Interviewer: How does a small protein grip a surface that mixes greasy side chains, acidic groups and backbone in need of hydrogen bonds? That is the problem on this type III chaperone from Vibrio.

The target sequence is: MANGFITSLLTDFASRCQLEPLVFDEDDCCHLLVEQNTAITIRAQEDRVTLIGLISGNKPSADILHQHMKDALTQGSPAVCWEEETGYIGFIHLPQQLLTASFFDESFANFIEWLKSANTQEVTNKTTEVPETNTTHFSTLRV

The starting design, a 68-residue minibinder, is: MRRYSLADIDLDNPAPVRYSVYLDDPGGPAAPSDEEERALARLPADPERVAAALRQFRRIRRLFRRRR

Predicted complex (target, then binder):
């Protein structure tokens, strides 16, 4: 189970949102449906909290995965991975050493918006990915 | 920062629960009034969206239960 600090982080978060107390389940997860359309899982670990969401769509291309990895490295944005039985996963680790109430609330809100953007961009990339990155298909790019 | 409606979903006892959330933003709007909070909490969850969310959450649970 989550340690006392991380457990209190979740109950304090629920209190700030005027909710009934939130608890981690037996898998150390708390599952929240946000805006009636965005499913977020908060998972407790020994020294961190992880925010997790699924990105809709088919398996991402290697180029898409590499771009997310570069963005995670350079911008601190969430990481992604493909897991065959789970699907396209977005996640960010929040180390306990950084977990103030304001940092958690900001991180939670930013993750929701990132996940919404990733879902929109996944659809957009599927329809536009080939023409943008494929210069041989653009006659103006010729060469 | 931003205001969100939020529902806590218990995979082992999925009862319909409607909540509202207000995430404080330094320099942003103040916390919602009690009336605003009650109005947000009354928004019905779309059963189709709840069912989709439950499928996602169960996949995540299986992911972590598969790892030993």
């Amino acid at each position: 189970m989550a340690n006392g600090f991380i457990t209190s982080l979740l109950t304090d978060f629920a209190s700030r949102c005027q909710l009934e107390p939130l608890v981690f389940d037996e898998d150390d997860c708390c599952h929240l449906l946000v805006e009636q359309n965005t499913a977020i899982t908060i998972r407790a670990q020994e020294d961190r909290v992880t925010l997790i969401g699924l990105i809709s769509g088919n398996k991402p291309s290697a180029d898409i995965l590499h771009q997310h990895m570069k963005d995670a490295l350079t911008q601190g944005s969430p990481a992604v991975c493909w897991e065959e039985e789970t699907g396209y996963i977005g996640f960010i680790h929040l180390p306990q050493q950084l977990l103030t109430a304001s940092f958690f609330d900001e991180s939670f809100a930013n993750f929701i918006e990132w996940l919404k953007s990733a879902n929109t961009q996944e659809v957009t990339n599927k329809t536009t990915e080939v023409p943008e990155t494929n210069t041989t298909h653009f006659s103006t790019l010729r060469v | 920062m931003r205001r969100y409606s939020l529902a806590d979903i218990d995979l082992d006892n999925p009862a319909p629960v409607r909540y509202s959330v207000y995430l404080d933003d330094p320099g942003g709007p103040a916390a919602p009034s009690d009336e605003e909070e009650r109005a947000l909490a009354r928004l019905p969850a779309d059963p189709e969206r709840v069912a989709a969310a439950l499928r996602q959450f169960r996949r995540i649970r299986r992911l972590f239960r598969r790892r030993r």

Designer: It has to match each kind of chemistry in the right place. All structures here are models, and every verdict on binding is a prediction drawn from them, not a measurement. Initially, the binder's first strand pairs with target L33 and E35, while its second helix covers target T41, I52 and L54 and ends in arginines facing acidic residues. Each candidate is compared with the template, the best design so far.

Interviewer: What happens when the binder takes R to V at position 2, E to L at 37, R to D at 65 and R to Y at 66?

Designer: Predicted binding is reduced. R65 forms salt bridges with target E26 and D27, and R66 with target E83 and E85; neither replacement keeps a steady contact. The binder also shifts, pulling its Y4 off target V34 and A109. Lost charge pairing is a plausible contributor.

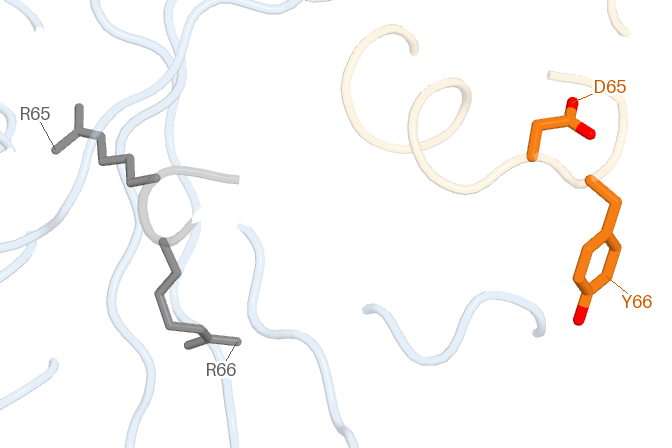
R to D at 65 and R to Y at 66, with the old binder overlaid on the new pose and no target residue near enough to draw; close-ups show old side chains gray, new ones orange and target residues blue. These views use one predicted model apiece and draw its polar contacts as dashes; a bond that most other predictions lack is treated as absent in the text.

Interviewer: And R to Q at position 59 with R to T at 65?

Designer: Predicted binding is weaker. Q59 still rests against target T86, but T65 only grazes target D27. The missing salt bridges seem the likelier cause.

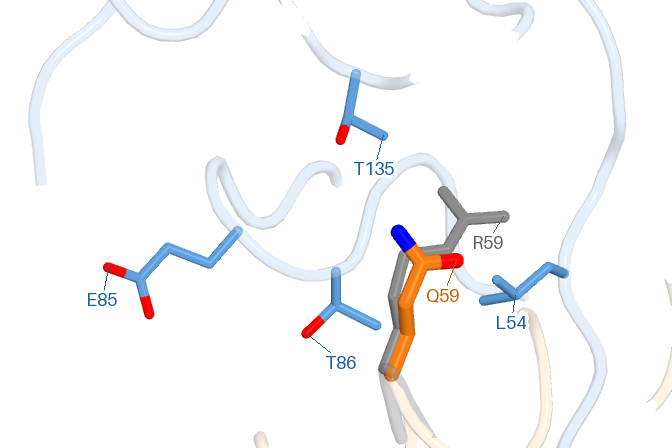
R to Q at 59, near target L54, E85 and T86.

Interviewer: What about I to F at position 9, L to V at 23, D to I at 24 and R to A at 49?

Designer: This candidate has reduced predicted binding. The binder settles differently: I24 takes over the backbone bond to target H31 and the packing on target L33 that I9 provides in the template. F9 is left without a steady partner, and A49 loses most of the arginine's contact.

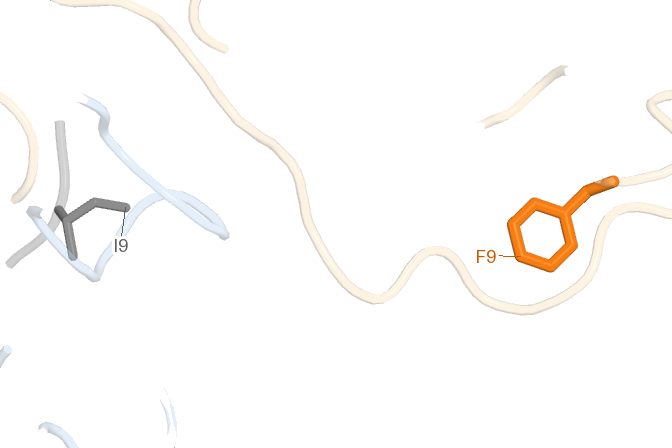
I to F at 9, with the old binder overlaid on the new pose and no target residue close enough to show.

Interviewer: Suppose we make R to Y at position 59 and R to Q at 61.

Designer: Predicted binding is much weaker. The arginines touch target T86 and D27 respectively, but the candidate has no reliable placement, so contacts cannot explain the drop.

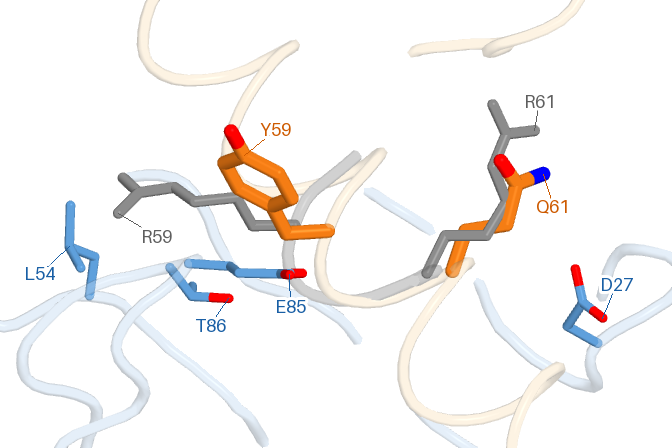
R to Y at 59 and R to Q at 61, with target D27, L54, E85 and T86.

Interviewer: Next, L to I at position 6, I to V at 9, Y to F at 22 and F to L at 57?

Designer: Predicted binding is improved, and this becomes the template. Where Y22 only brushes the target, F22 nestles against target F13, C17, D105 and F108. Removing the hydroxyl probably makes the ring easier to bury. I6 keeps target V34, V9 adds packing on target H31 and L32, and L57 retains target H31 and A39. The credit belongs to the group.

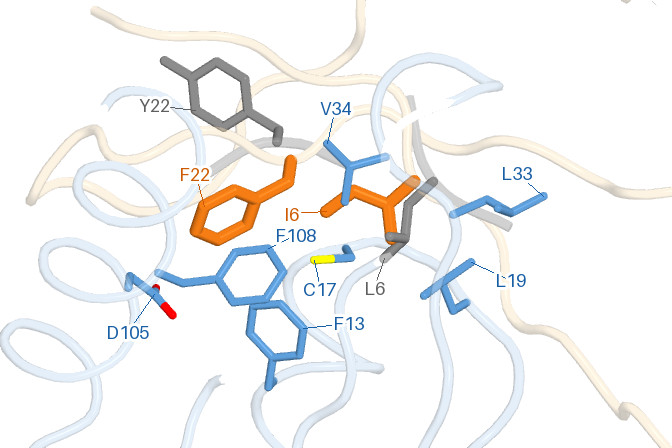
L to I at 6 and Y to F at 22, with target F13, C17, V34 and F108.

Interviewer: How about P to K at position 44, D to N at 46, R to W at 59 and I to V at 60?

Designer: There is a large reduction in predicted binding. W59 reaches target E83 and I89, but both it and the shorter V60 lose target L54. Binder R66 also loses its salt bridge to target E85. The bulky ring may disturb how the helix sits.

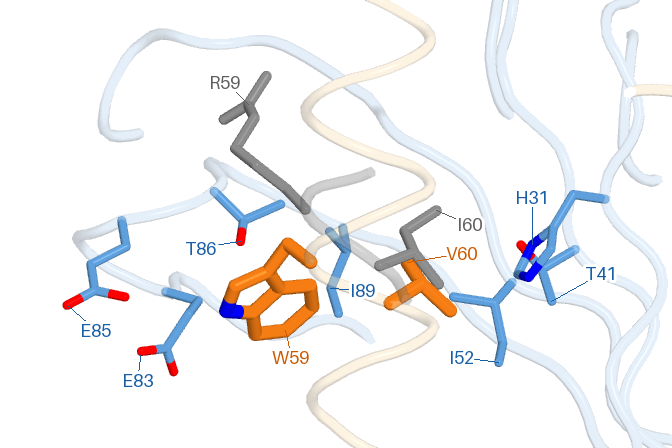
R to W at 59 and I to V at 60, with target T41, I52, E83, T86 and I89.

Interviewer: Take S to R at position 5, L to F at 23, D to P at 24 and P to L at 32.

Designer: Predicted binding is stronger, so all four enter the template. R5 keeps the backbone pairing with target E35 and packs against that residue. P24 touches target D105 as well as A109, and removing an aspartate beside this acidic helix may ease repulsion. Binder I6 gains target F13 and C17, while F23 and L32 make little or no contact.

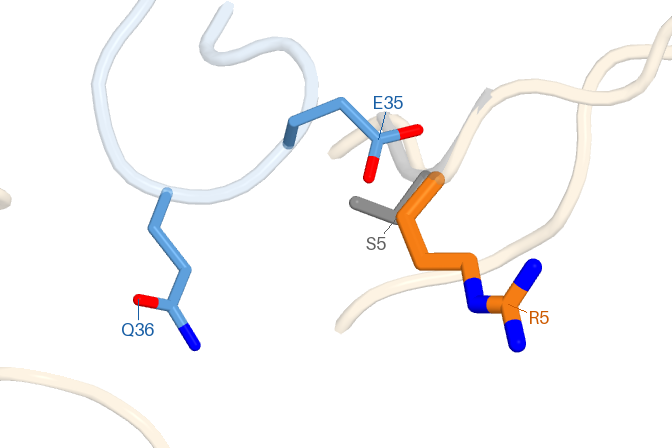
S to R at 5, beside target E35 and Q36.

Interviewer: What of R to N at position 2, A to W at 7, Y to M at 19 and R to Y at 65?

Designer: Predicted binding is sharply reduced. W7 adds packing on target L33, E35 and Q36, but the other replacements give up salt bridges to target E106, E26 and D27 and a hydrogen bond to the target E35 backbone. The added bulk apparently cannot compensate.

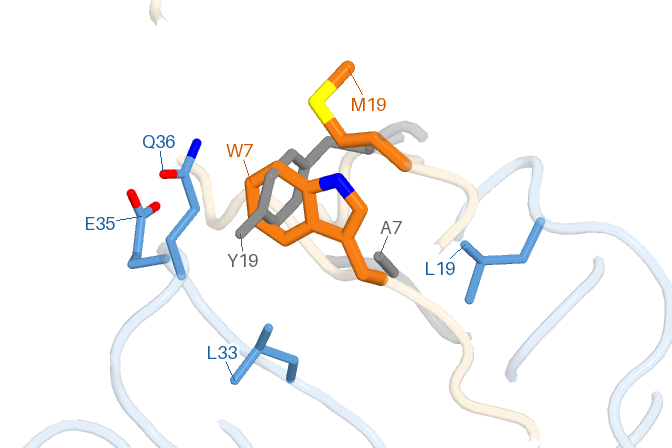
A to W at 7 and Y to M at 19, with target L19, L33, E35 and Q36.

Interviewer: Consider I to F at position 6, R to D at 49, I to Y at 60 and F to Q at 64.

Designer: Predicted binding is far weaker, with no trustworthy arrangement to inspect. In the template, I6 packs on target F13, C17, V34 and F108, while I60 and F64 share target I52. Crowding or added polarity might spoil those patches, but that is conjecture.

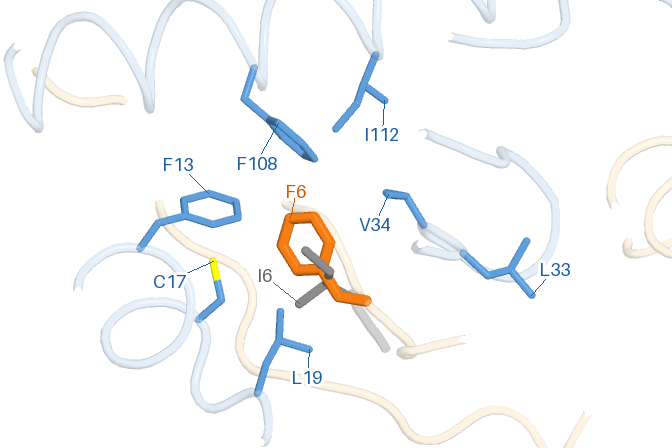
I to F at 6, among target F13, C17, V34 and F108.

Interviewer: And P to D at position 14 with R to K at 49?

Designer: Predicted binding is essentially unchanged, and the template stays. Position 14 has no steady contact either way. K49 keeps target N37, and binder V50 picks up the target Q36 contact it drops.

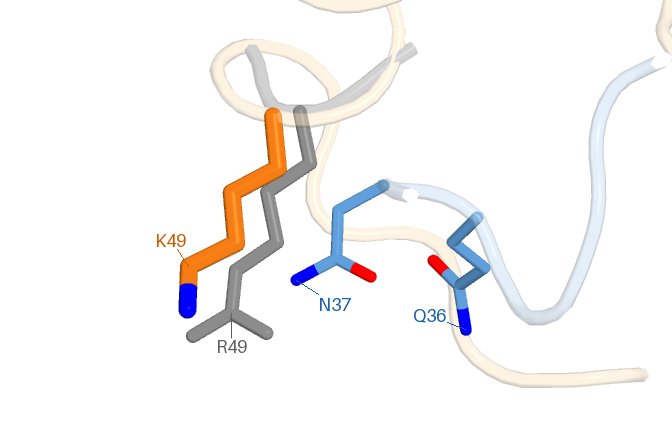
R to K at 49, next to target Q36 and N37.

Interviewer: What follows from P to A at position 29 and E to R at 37?

Designer: The pair gives improved predicted binding and is carried into the template. Unlike the glutamate, R37 packs on target Q18 and hydrogen-bonds to it, while binder A30 loses its backbone bond there. Arginine's reach plausibly helps, though A29, with no steady contact, could act through loop shape.

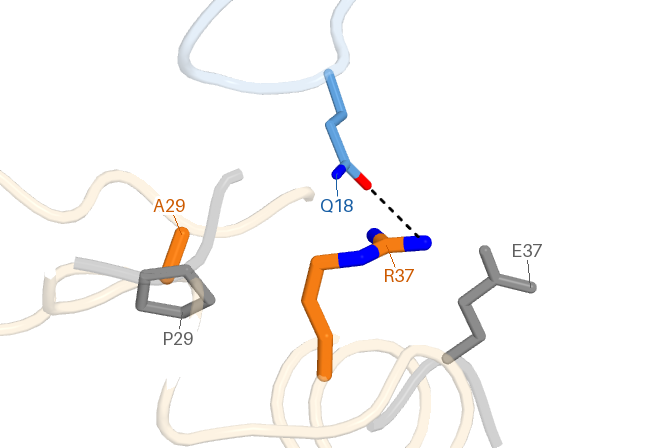
E to R at 37 and P to A at 29, with target Q18 and the old binder overlaid on the new pose.

Interviewer: Now Y to Q at position 19 with R to K at 49?

Designer: Predicted binding is reduced. Y19 lies against target E35 and bonds to its backbone, whereas Q19 merely skims target Q36. Since K49 is tolerated in an earlier candidate, suspicion falls on losing the tyrosine.

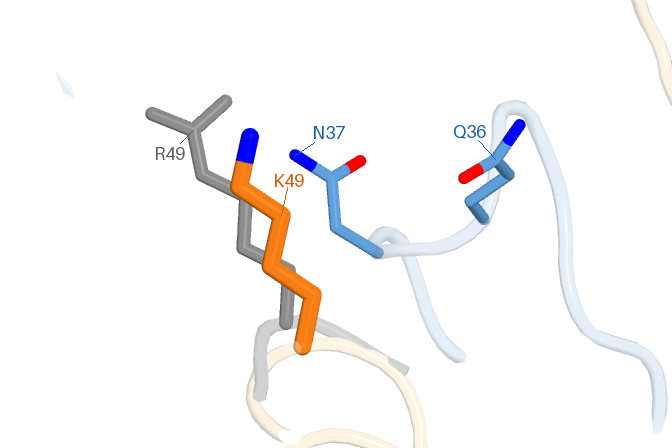
R to K at 49, alongside target Q36 and N37.

Interviewer: How do R to H at position 5 and F to H at 22 fare?

Designer: Much weaker binding is predicted. H5 keeps the strand pairing but stops packing on target E35. F22 by now spans target F13, C17, D105, F108, A109 and I112, while H22 hardly reaches even C17. A polar ring seems poorly suited to this mostly greasy patch.

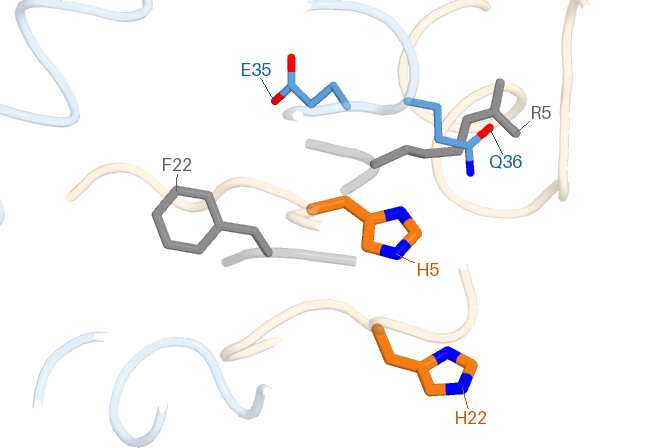
F to H at 22 and R to H at 5, with target E35 and Q36.

Interviewer: Then R to K at position 3, F to L at 22, R to Q at 37 and Q to E at 56?

Designer: Again predicted binding is greatly reduced. L22 holds target F13, C17 and F108 but misses D105, A109 and I112, suggesting that size matters as well as hydrophobicity. Q37 loses the hydrogen bond to target Q18, and E56 puts a charge against target L54, so the blame may be shared.

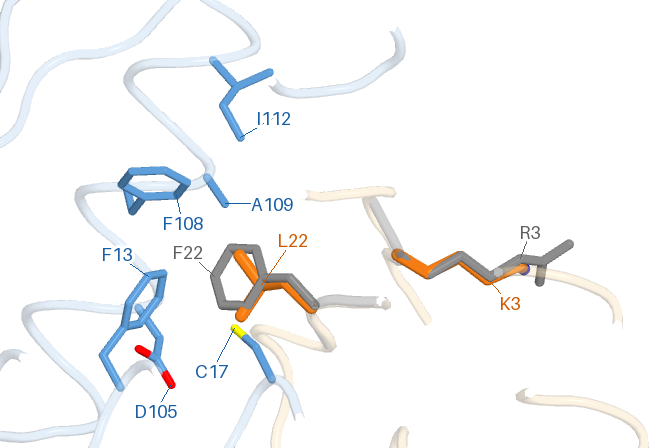
F to L at 22 and R to K at 3, with target F13, C17, F108, A109 and I112.

Interviewer: What about A to L at position 31 and Q to P at 56?

Designer: This gives weaker predicted binding. L31 makes no steady contact. P56 still touches target L54, but binder R59 no longer does. Proline lacks a backbone hydrogen-bond donor and may distort the helix.

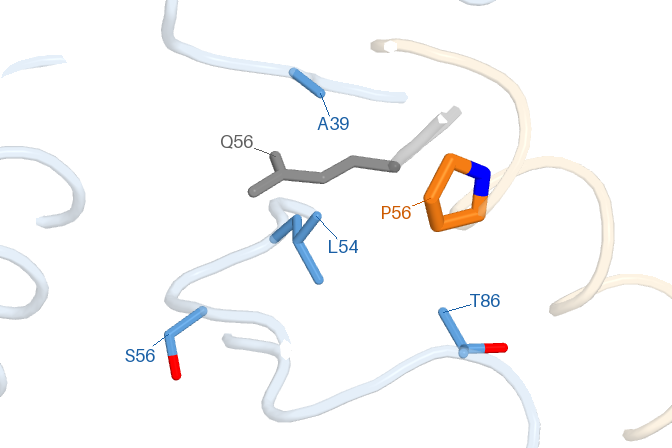
Q to P at 56, near target A39, L54 and T86.

Interviewer: Try P to H at position 24, A to I at 53, R to K at 59 and R to Q at 61.

Designer: Predicted binding is substantially reduced. H24 and I53 both touch more of the target, but K59 loses target L54 and the bond to the target T86 backbone. Binder R2 also loses its salt bridge to target E106. Wider contact evidently need not mean better fit.

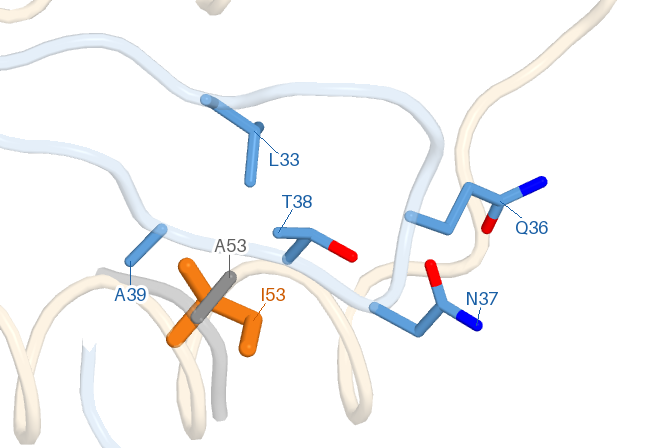
A to I at 53, with target L33, N37, T38 and A39.

Interviewer: And R to N at position 5, A to M at 7, R to E at 49 and L to F at 57?

Designer: The prediction is for weaker binding. M7 adds packing on target L33, and F57 reaches target L32 and I40. However, N5 stops packing on target E35, binder Y19 loses its bond there, and E49 leaves target N37. Shedding positive charge near an acidic surface may also hurt.

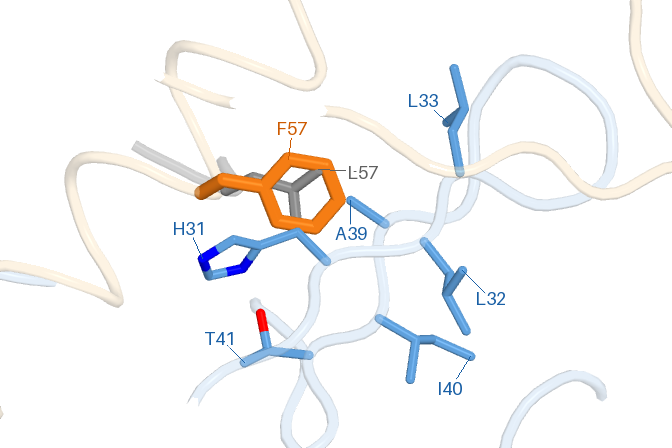
L to F at 57, with target H31, L32, A39 and I40.

Interviewer: What happens with Y to R at position 4, R to F at 5, F to Y at 22 and L to F at 57?

Designer: Predicted binding is far weaker. R4 forms salt bridges with target E35 and E113, but abandons target V34, A109 and I112 and approaches the like charge of target K116. F5 keeps only the strand pairing, and Y22 has no steady contact, consistent with its hydroxyl being unwelcome.

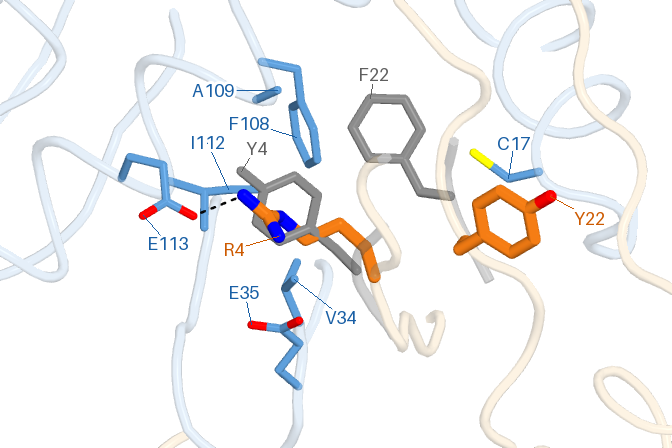
Y to R at 4 and F to Y at 22, with target C17, V34, E35, A109, I112 and E113.

Interviewer: Which design comes out best overall?

Designer: The template that gains A29 and R37 on top of the two earlier accepted sets. Its predicted binding is much stronger than the start's, and its interface is modeled with confidence.

Its sequence is: MRRYRIADVDLDNPAPVRYSVFFPDPGGAAALSDEERRALARLPADPERVAAALRQLRRIRRLFRRRR

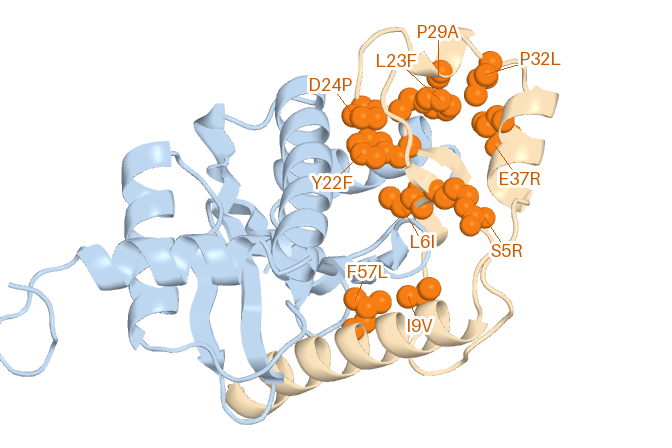
The whole final complex, with the target pale blue, the binder pale orange and side chains that differ from the start as orange spheres.

Interviewer: So what does this target want from a binder?

Designer: The predictions favor a strand whose positions 5 and 7 pair with the backbone of target E35 and L33. Beside it, binder Y4, I6 and F22 cover the hydrophobic surface around target F13, V34, F108 and I112. At binder position 22, phenylalanine fits better than tyrosine, histidine or leucine. On the second helix, nonpolar L57, I60 and F64 cover target H31, A39, T41 and I52.

Around these patches, the predictions favor binder arginines: R2, R65 and R66 for salt bridges, R5 against target E35, R37 for target Q18 and R59 for the target T86 backbone. Binder Y19 supplies another bond to the target E35 backbone.

Because replacements come in groups, these individual preferences are inferences. They argue against removing the salt bridges, putting polar groups into the greasy patches, placing proline within the second helix, or adding bulk merely to touch more of the target.